A lone arginine stands out on one face of bacterial phosphoribosylpyrophosphate synthetase, the only basic residue in a site otherwise lined with acidic, hydrophobic and uncharged polar side chains. A nanobody is varied against this target in successive steps. Each variant is compared with the reference, the best design up to that point. All structures and binding changes are computed predictions, and none is measured in the laboratory.

Target sequence: MSIHAYRTVAEAVRALEQRGFTANFELIGKTFRAVESGKTFAPGDLTIVEHHRFEGASDPEELAVVYAIQAKDGTRGTLVDAYGVYANPDLSAFLKDVSIQEDRAA

Starting nanobody: QVQLVESGGGLVQSGDSLRLSCTASGRISGLLYMGWYRQAPGKRRELVADITKDDNTEYADSVKGRFTISRDNTKDTVYLQMNSLKPEDTAVYYCNALSLKYSRKYWGKGTQVTVSS

Computed backbone of the complex, before any changes:
Amino acid sequence: MSIHAYRTVAEAVRALEQRGFTANFELIGKTFRAVESGKTFAPGDLTIVEHHRFEGASDPEELAVVYAIQAKDGTRGTLVDAYGVYANPDLSAFLKDVSIQEDRAA
Amino acid sequence: QVQLVESGGGLVQSGDSLRLSCTASGRISGLLYMGWYRQAPGKRRELVADITKDDNTEYADSVKGRFTISRDNTKDTVYLQMNSLKPEDTAVYYCNALSLKYSRKYWGKGTQVTVSS
């Protein structure tokens, strides 16, 4: 996992979509869902496959992590998790229980 | 609930110009970028151009030098000026936006651009 692969959040999201992570995940209230299907997921249903961190190089407000996420039902999508001024504590709490894929097989 | 509305599409001749616009139906707090994707028949949706809240732009190689993305001062509207159009530019053009505050991507319904030879 490397943050130098993408210069911006937009570039990362675009690249992940081209790699098959086409669903749009969001947390609304305390409910995590894929926007297109409306299907909801618990943290145990999800695995973070990779992430890309943006530390405000072009703008202090662009503080975010872009996640590529695989769900147990086969859904693959992206999630943008802001930190700093736009941090979402509910999303941060949700993500603490989501599994992160390890690179041991590499 | 924010909706993106595209306009400006149509049928034109090779070499012509078109200007697309996209307006958000409400304020998008925490807007990070707006932009344009396109999807031609039988092809995957691809980035055309995007512009961040700080006016940083990105373009697909196939449109560099011909297309220009811009936004108005309110950040509620983005434009795509398309010059020297080619039949290969024929596609449905979709407006797109990302809000960091809501961790949400927004998509418009698309506007058809058809370039005849």

Residues are numbered sequentially along each chain, without an antibody numbering scheme. All replacements are in the binder. The starting design, which is the first reference, has no reliable pose on the target, so its residues have no assignable contacts.

## Step 1: D54L and L100F

D54L removes a charge from CDR2, and L100F enlarges a hydrophobic side chain in CDR3. Once both are made, the binder is predicted to grip the target more loosely than the reference does. Its placement remains uncertain, so no contact explains the loss.

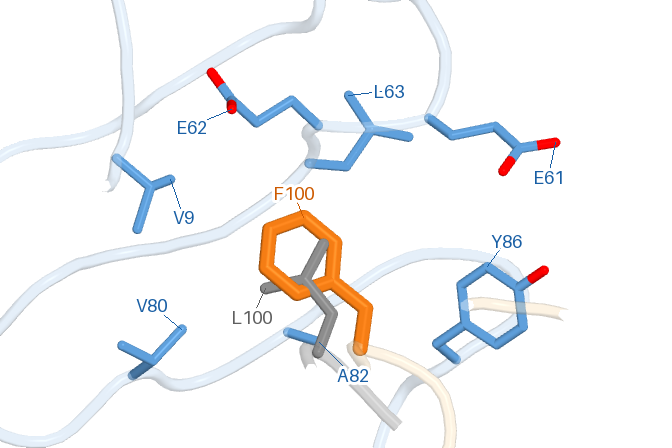
L100F is shown near target E62, A82 and Y86, with the old side chain gray, the new one orange and target residues blue. Each close-up shows one of several predicted models, with close polar atoms joined by dashes; a bond that most other predictions lack is treated as absent in the text.

## Step 2: D54Y and R104G

Here D54Y, an aromatic replacement in CDR2, is examined with R104G, which strips a long basic side chain from CDR3. Predicted binding is essentially unaffected. No dependable pose emerges, and the reference is kept.

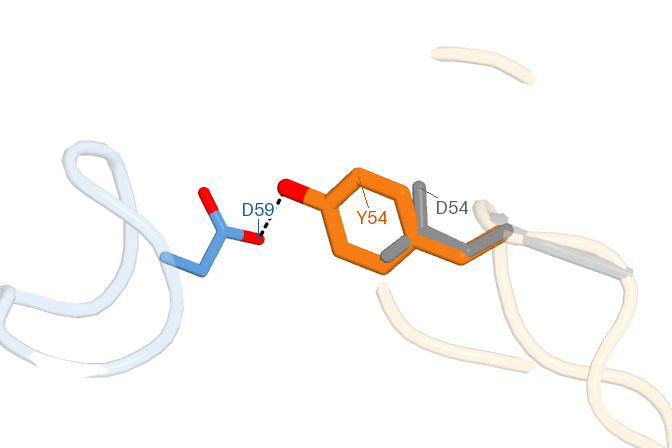
D54Y is shown near target D59, with the old binder laid onto the new pose.

## Step 3: Y33V and L100F

Y33V exchanges a CDR1 ring for a small branched side chain, while L100F adds a ring to CDR3. Computed affinity stands below that of the reference, and the pose is unresolved. L100F is common to both losses so far but is not tested alone.

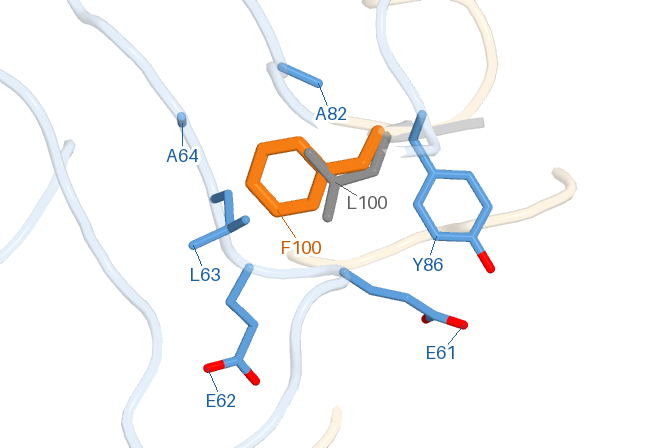
L100F is shown near target E62, A64, A82 and Y86, with the old binder laid onto the new pose.

## Step 4: L98H and S103T

In CDR3, L98H makes a hydrophobic position more polar and S103T adds a methyl group. The modelled complex holds together less tightly than that of the reference. Without a credible pose, the cause is unknown.

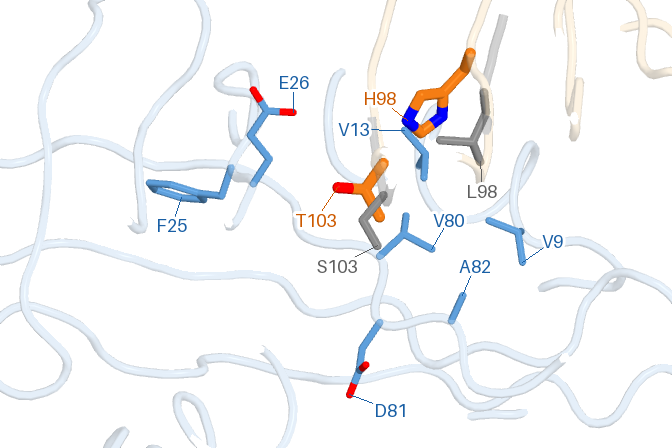
S103T and L98H are shown near target V13, E26, V80 and A82.

## Step 5: G30A and E58D

G30A restricts the CDR1 backbone, and E58D shortens an acidic CDR2 side chain. The pair seems inconsequential for predicted binding. The binder still has no settled position, and neither replacement is kept.

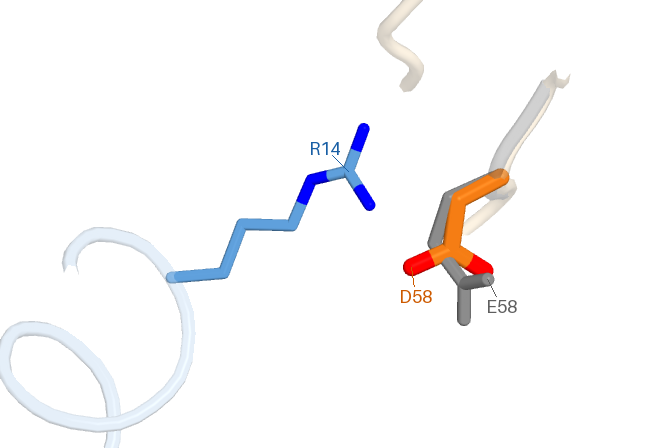
E58D is shown near target R14, with the old binder laid onto the new pose.

## Step 6: L32Y and K105N

L32Y introduces a bulky ring into CDR1, and K105N removes a positive charge from CDR3. If both are applied, binding is expected to go down. No interface is defined well enough to suggest why.

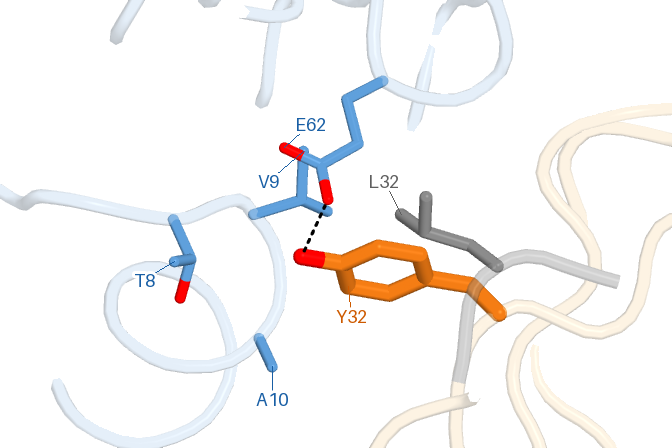
L32Y is shown near target T8, V9, A10 and E62.

## Step 7: D54P and S103I

D54P constrains the CDR2 backbone, while S103I makes CDR3 more hydrophobic. With these in place, the predicted grip is looser than that of the reference. The pose again remains undetermined.

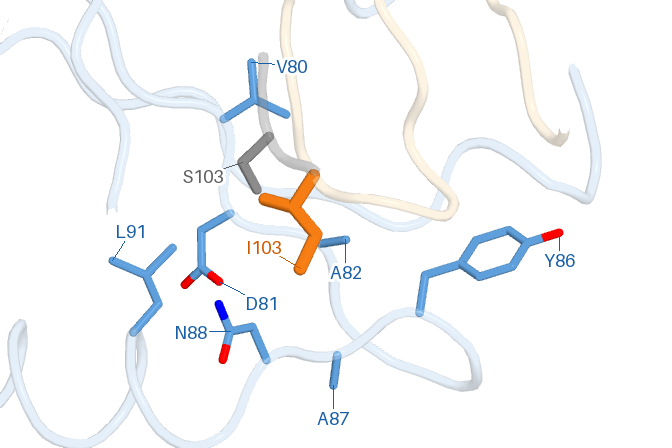
S103I is shown near target V80, A82, Y86 and L91.

## Step 8: Y33F and L100Q

This step examines Y33F, which deletes a CDR1 hydroxyl, and L100Q, which puts an amide in CDR3. Predicted binding is diminished. No trustworthy contacts are available to apportion the effect.

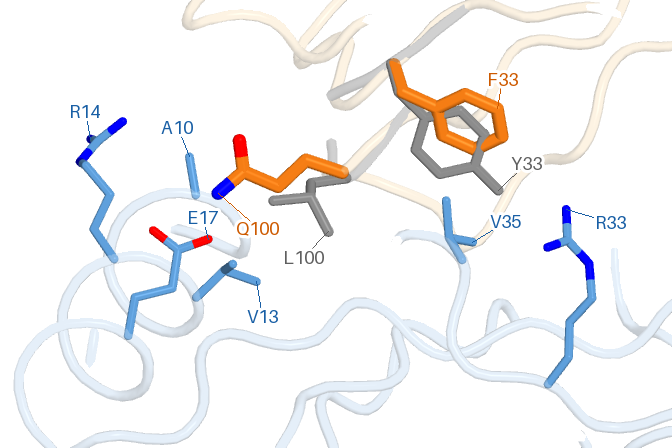
L100Q and Y33F are shown near target A10, V13, R14 and E17, with the old binder laid onto the new pose.

## Step 9: L32Q and L100N

L32Q and L100N turn leucines in CDR1 and CDR3 into polar amides. Computed affinity falls below that of the reference. Lost hydrophobic surface is a possible cause, though there is no firm pose to support it.

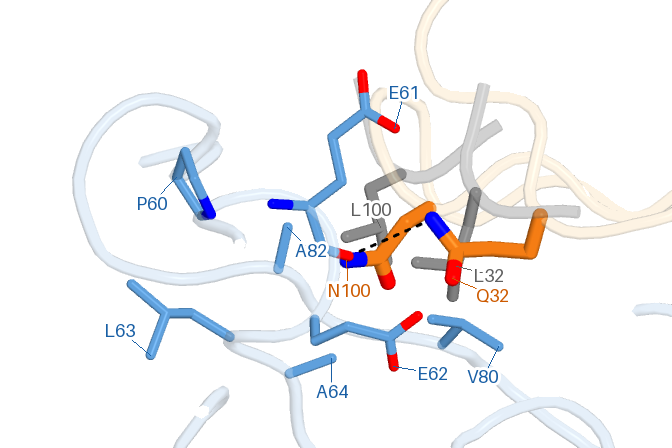
L100N and L32Q are shown near target E62, A64, V80 and A82.

## Step 10: K101R and K105Q

In CDR3, K101R preserves one positive charge and K105Q removes another. The variant is predicted to bind about as tightly as the reference. Its orientation is still uncertain, and the starting design remains the reference.

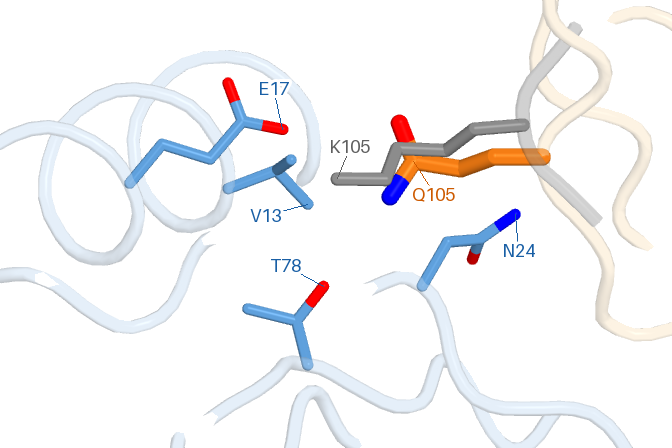
K105Q is shown near target V13, E17, N24 and T78.

## Step 11: K53R and E58Y

K53R exchanges an amine for a guanidinium group, and E58Y exchanges an acid for an aromatic ring. Both lie in CDR2, where the old residues have no defined partners. The combination appears favorable to predicted binding and becomes the reference.

A reliable pose now emerges. Binder R53 forms salt bridges with target D59 and E61, while binder Y58 lies against target R14 and hydrogen-bonds to target Q18. Arginine is well suited to spanning neighboring carboxylates, and a tyrosine ring offers a broad surface for an arginine to rest on. Either replacement, or both, may anchor the loop.

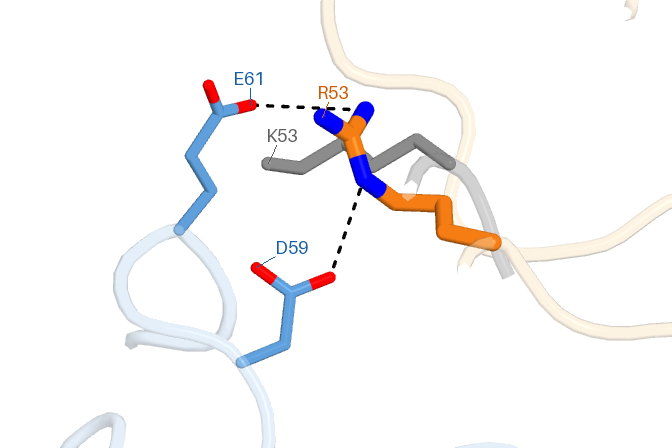
K53R is shown near target D59 and E61.

## Step 12: G30A and K105R

G30A alters a CDR1 glycine that only grazes target Y86. K105R alters a CDR3 lysine that forms a salt bridge with target E17 and both packs against and hydrogen-bonds to target N24. When the two are applied, computed binding goes up, and both are carried forward.

Binder R105 keeps all the lysine's interactions, and A30 has no persistent contact. Elsewhere, binder Y33 gains packing on target V9 and binder R53 gains a salt bridge to target E62. However, binder D54 approaches the like charge of that glutamate, and binder Y58 loses its hydrogen bond to target Q18. The gain may reflect better overall seating, but it cannot be assigned to one replacement.

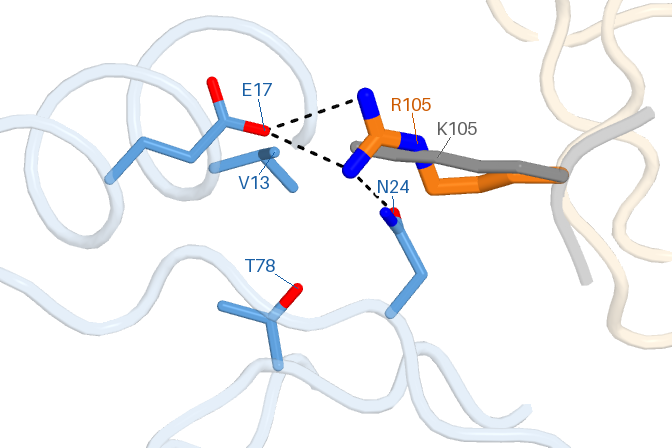
K105R is shown near target V13, E17, N24 and T78.

## Step 13: Y58R and L100F

Y58R replaces the ring resting on target R14, and L100F enlarges a leucine nestled against target E62, A64 and A82. Once these are made, the binder is predicted to grip far more loosely than the reference does.

The defined pose is lost. An arginine at binder position 58 would plausibly repel target R14, and phenylalanine may be too bulky for the space that leucine fills. The two effects are not separated.

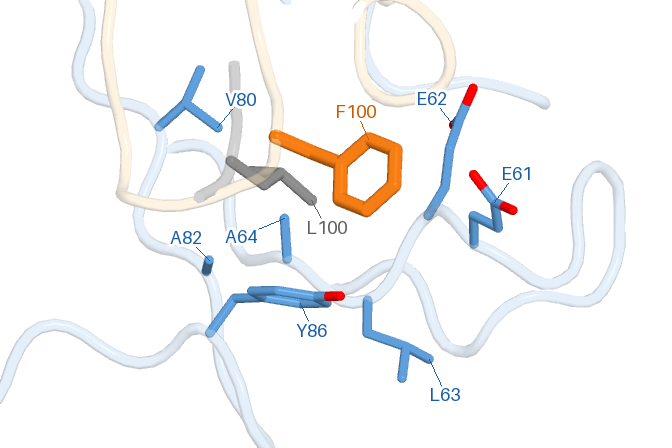
L100F is shown near target E62, A64, A82 and Y86.

## Step 14: L32I and Y33F

Here two CDR1 replacements are examined. L32I reshapes a leucine touching target V9 and E62, and Y33F trims a tyrosine touching target V9 and A10. Predicted binding is enhanced, and the variant becomes the reference.

Binder I32 retains only the contact with target E62, while F33 keeps both partners. Binder Y58 regains its hydrogen bond to target Q18. Target E62 loses its salt bridge with binder R53 but is no longer close to binder D54. Relief of that repulsion may contribute. Y33F also features in the loss at step 8, so its value on its own is uncertain.

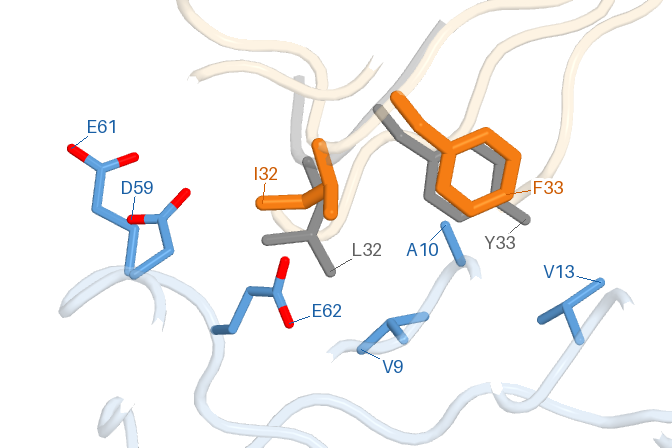
Y33F and L32I are shown near target V9, A10, V13 and E62.

## Step 15: L31F and L98F

L31F changes a CDR1 leucine with no lasting target contact, and L98F changes a CDR3 leucine that lies against target V80. Computed affinity stands above that of the reference, and both replacements are kept.

Binder F31 also lacks a stable partner, whereas F98 stays on target V80. Binder I32 gains packing on target V9 and binder L100 on target Y86, while binder R104 loses contact with target I28. The larger ring at position 98 may fill the hydrophobic surface more completely, although an indirect effect of F31 on its loop is possible.

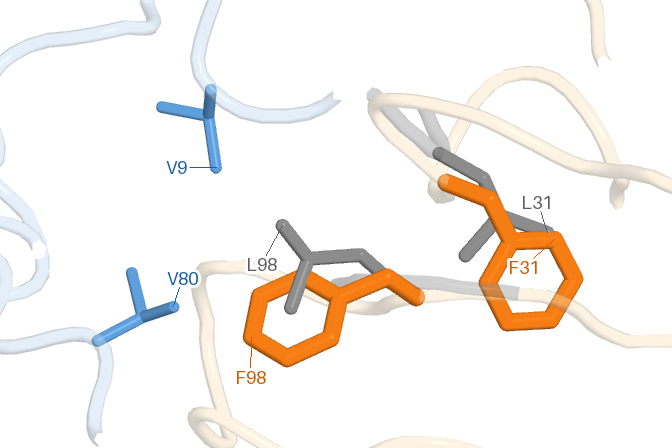
L98F and L31F are shown near target V9 and V80.

## Step 16: I32K and D54N

I32K puts a charge in place of the isoleucine against target V9 and E62. D54N neutralizes an aspartate that merely brushes target S58. The modelled complex is much less tightly bound than that of the reference.

No reliable pose survives. Although lysine could in principle pair with target E62, burying its charge beside target V9 is probably costly. The other polar replacements at position 32, tyrosine and glutamine, also accompany predicted losses, but D54N is not excluded as a cause.

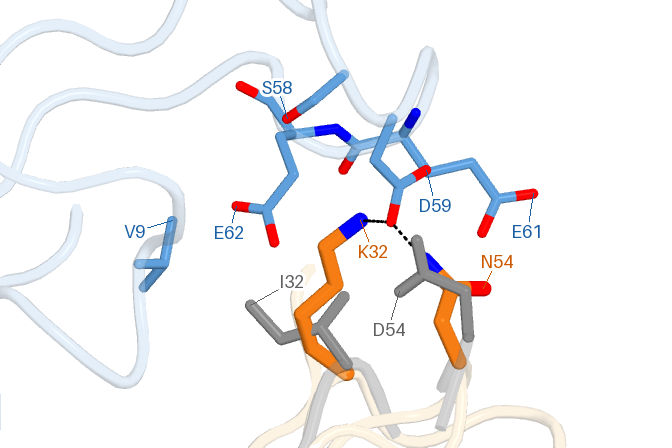
I32K and D54N are shown near target V9, S58, D59 and E62.

## Step 17: F33Y and D54I

F33Y restores the hydroxyl to the ring on target V9 and A10, and D54I replaces the aspartate at the edge of target S58. Together they seem to make little difference to predicted binding, and the reference is unchanged.

Binder Y33 keeps the same partners. Binder I54 packs against target S58 and D59, but binder R53 loses its salt bridge to target E61. The gain and loss may offset each other, and either ring appears acceptable at position 33.

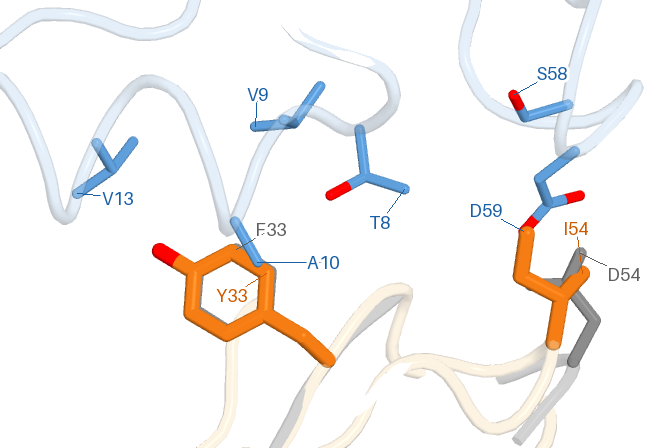
F33Y and D54I are shown near target V9, A10, S58 and D59.

## Step 18: Y58N and F98L

Y58N shortens the residue that packs on target R14 and hydrogen-bonds to target Q18. F98L returns leucine to the position against target V80. If both are applied, binding is expected to decline.

Binder N58 still touches target R14 but loses the bond to Q18, and binder L98 remains on target V80. Binder L100 loses contact with target Y86. A new salt bridge between binder framework R45 and target E36 does not make up the difference. The smaller side chains probably cover their partners less fully.

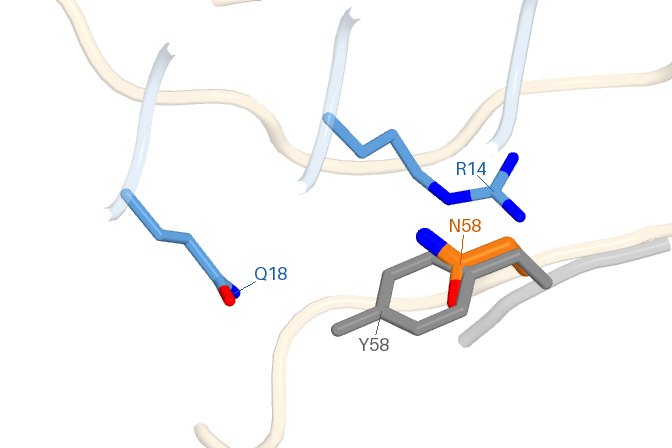
Y58N is shown near target R14 and Q18.

## Step 19: R53K and Y58E

R53K reverts the arginine that pairs with target D59 and E61 and also packs on E61. Y58E reverts the tyrosine contacting target R14 and Q18. With both made, the predicted grip is far looser than that of the reference.

Binder K53 keeps both salt bridges but loses the packing, and binder I32 loses contact with target E62. Binder E58 forms a salt bridge with target R14, but it gives up the tyrosine's contacts and sits near the like-charged target E11. Charge pairing alone thus seems insufficient. The result agrees with step 11, again without separating the two positions.

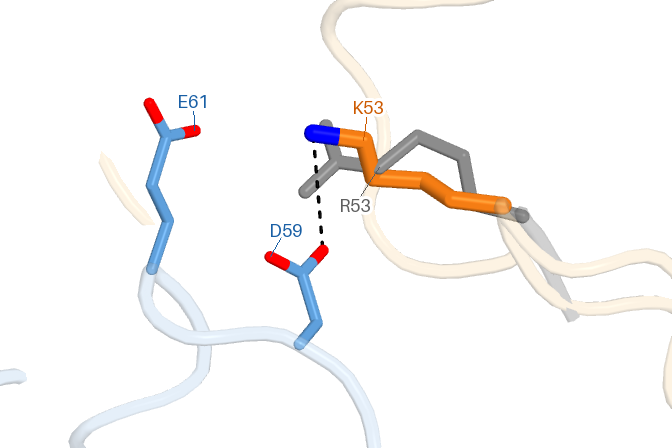
R53K is shown near target D59 and E61.

## The best design

The reference established at step 15 is the best design overall. It carries G30A, L31F, L32I, Y33F, K53R, E58Y, L98F and K105R. It is predicted to bind far better than the starting nanobody, through a confidently modelled interface.

Final nanobody: QVQLVESGGGLVQSGDSLRLSCTASGRISAFIFMGWYRQAPGKRRELVADITRDDNTYYADSVKGRFTISRDNTKDTVYLQMNSLKPEDTAVYYCNAFSLKYSRRYWGKGTQVTVSS

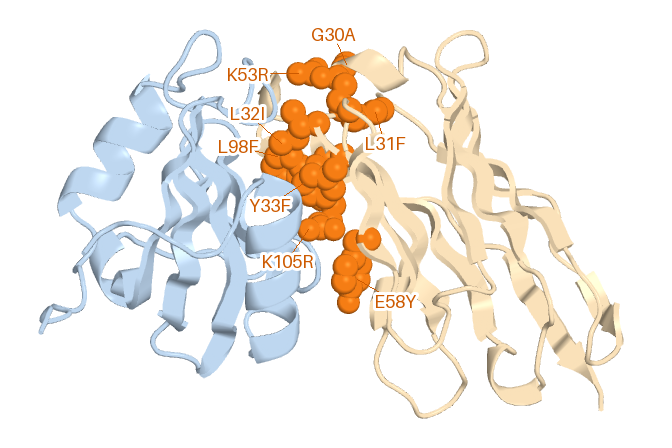
The final complex is shown with the target pale blue, the binder pale orange and the side chains that differ from the start as orange spheres.

## What the target wants

The predictions favor a binder that surrounds target R14. Tyrosine at binder position 58 covers the arginine and reaches target Q18, while binder L47 adds packing and binder D50 supplies the counter-charge.

They also favor basic residues facing the target's acids. Binder R53 pairs with target D59 and E61, and binder R104 with target E26. Binder R105 engages target E17 and N24, and framework Y37 adds a hydrogen bond to that glutamate.

Hydrophobic packing completes the interface. The preferred binder residues are isoleucine at 32 against target V9 and E62, an aromatic ring at 33 over target V9 and A10, and phenylalanine at 98 on target V80. Leucine at 100 fits against target E62, A82 and Y86, with binder K101 also resting on that tyrosine. Binder positions 30, 31 and 54 make little or no direct contact in the best design.

Because replacements are tested in pairs, individual preferences remain inferences. The predictions argue against charged or small side chains at binder position 58, polar ones at 32, and aromatic or amide side chains in place of L100.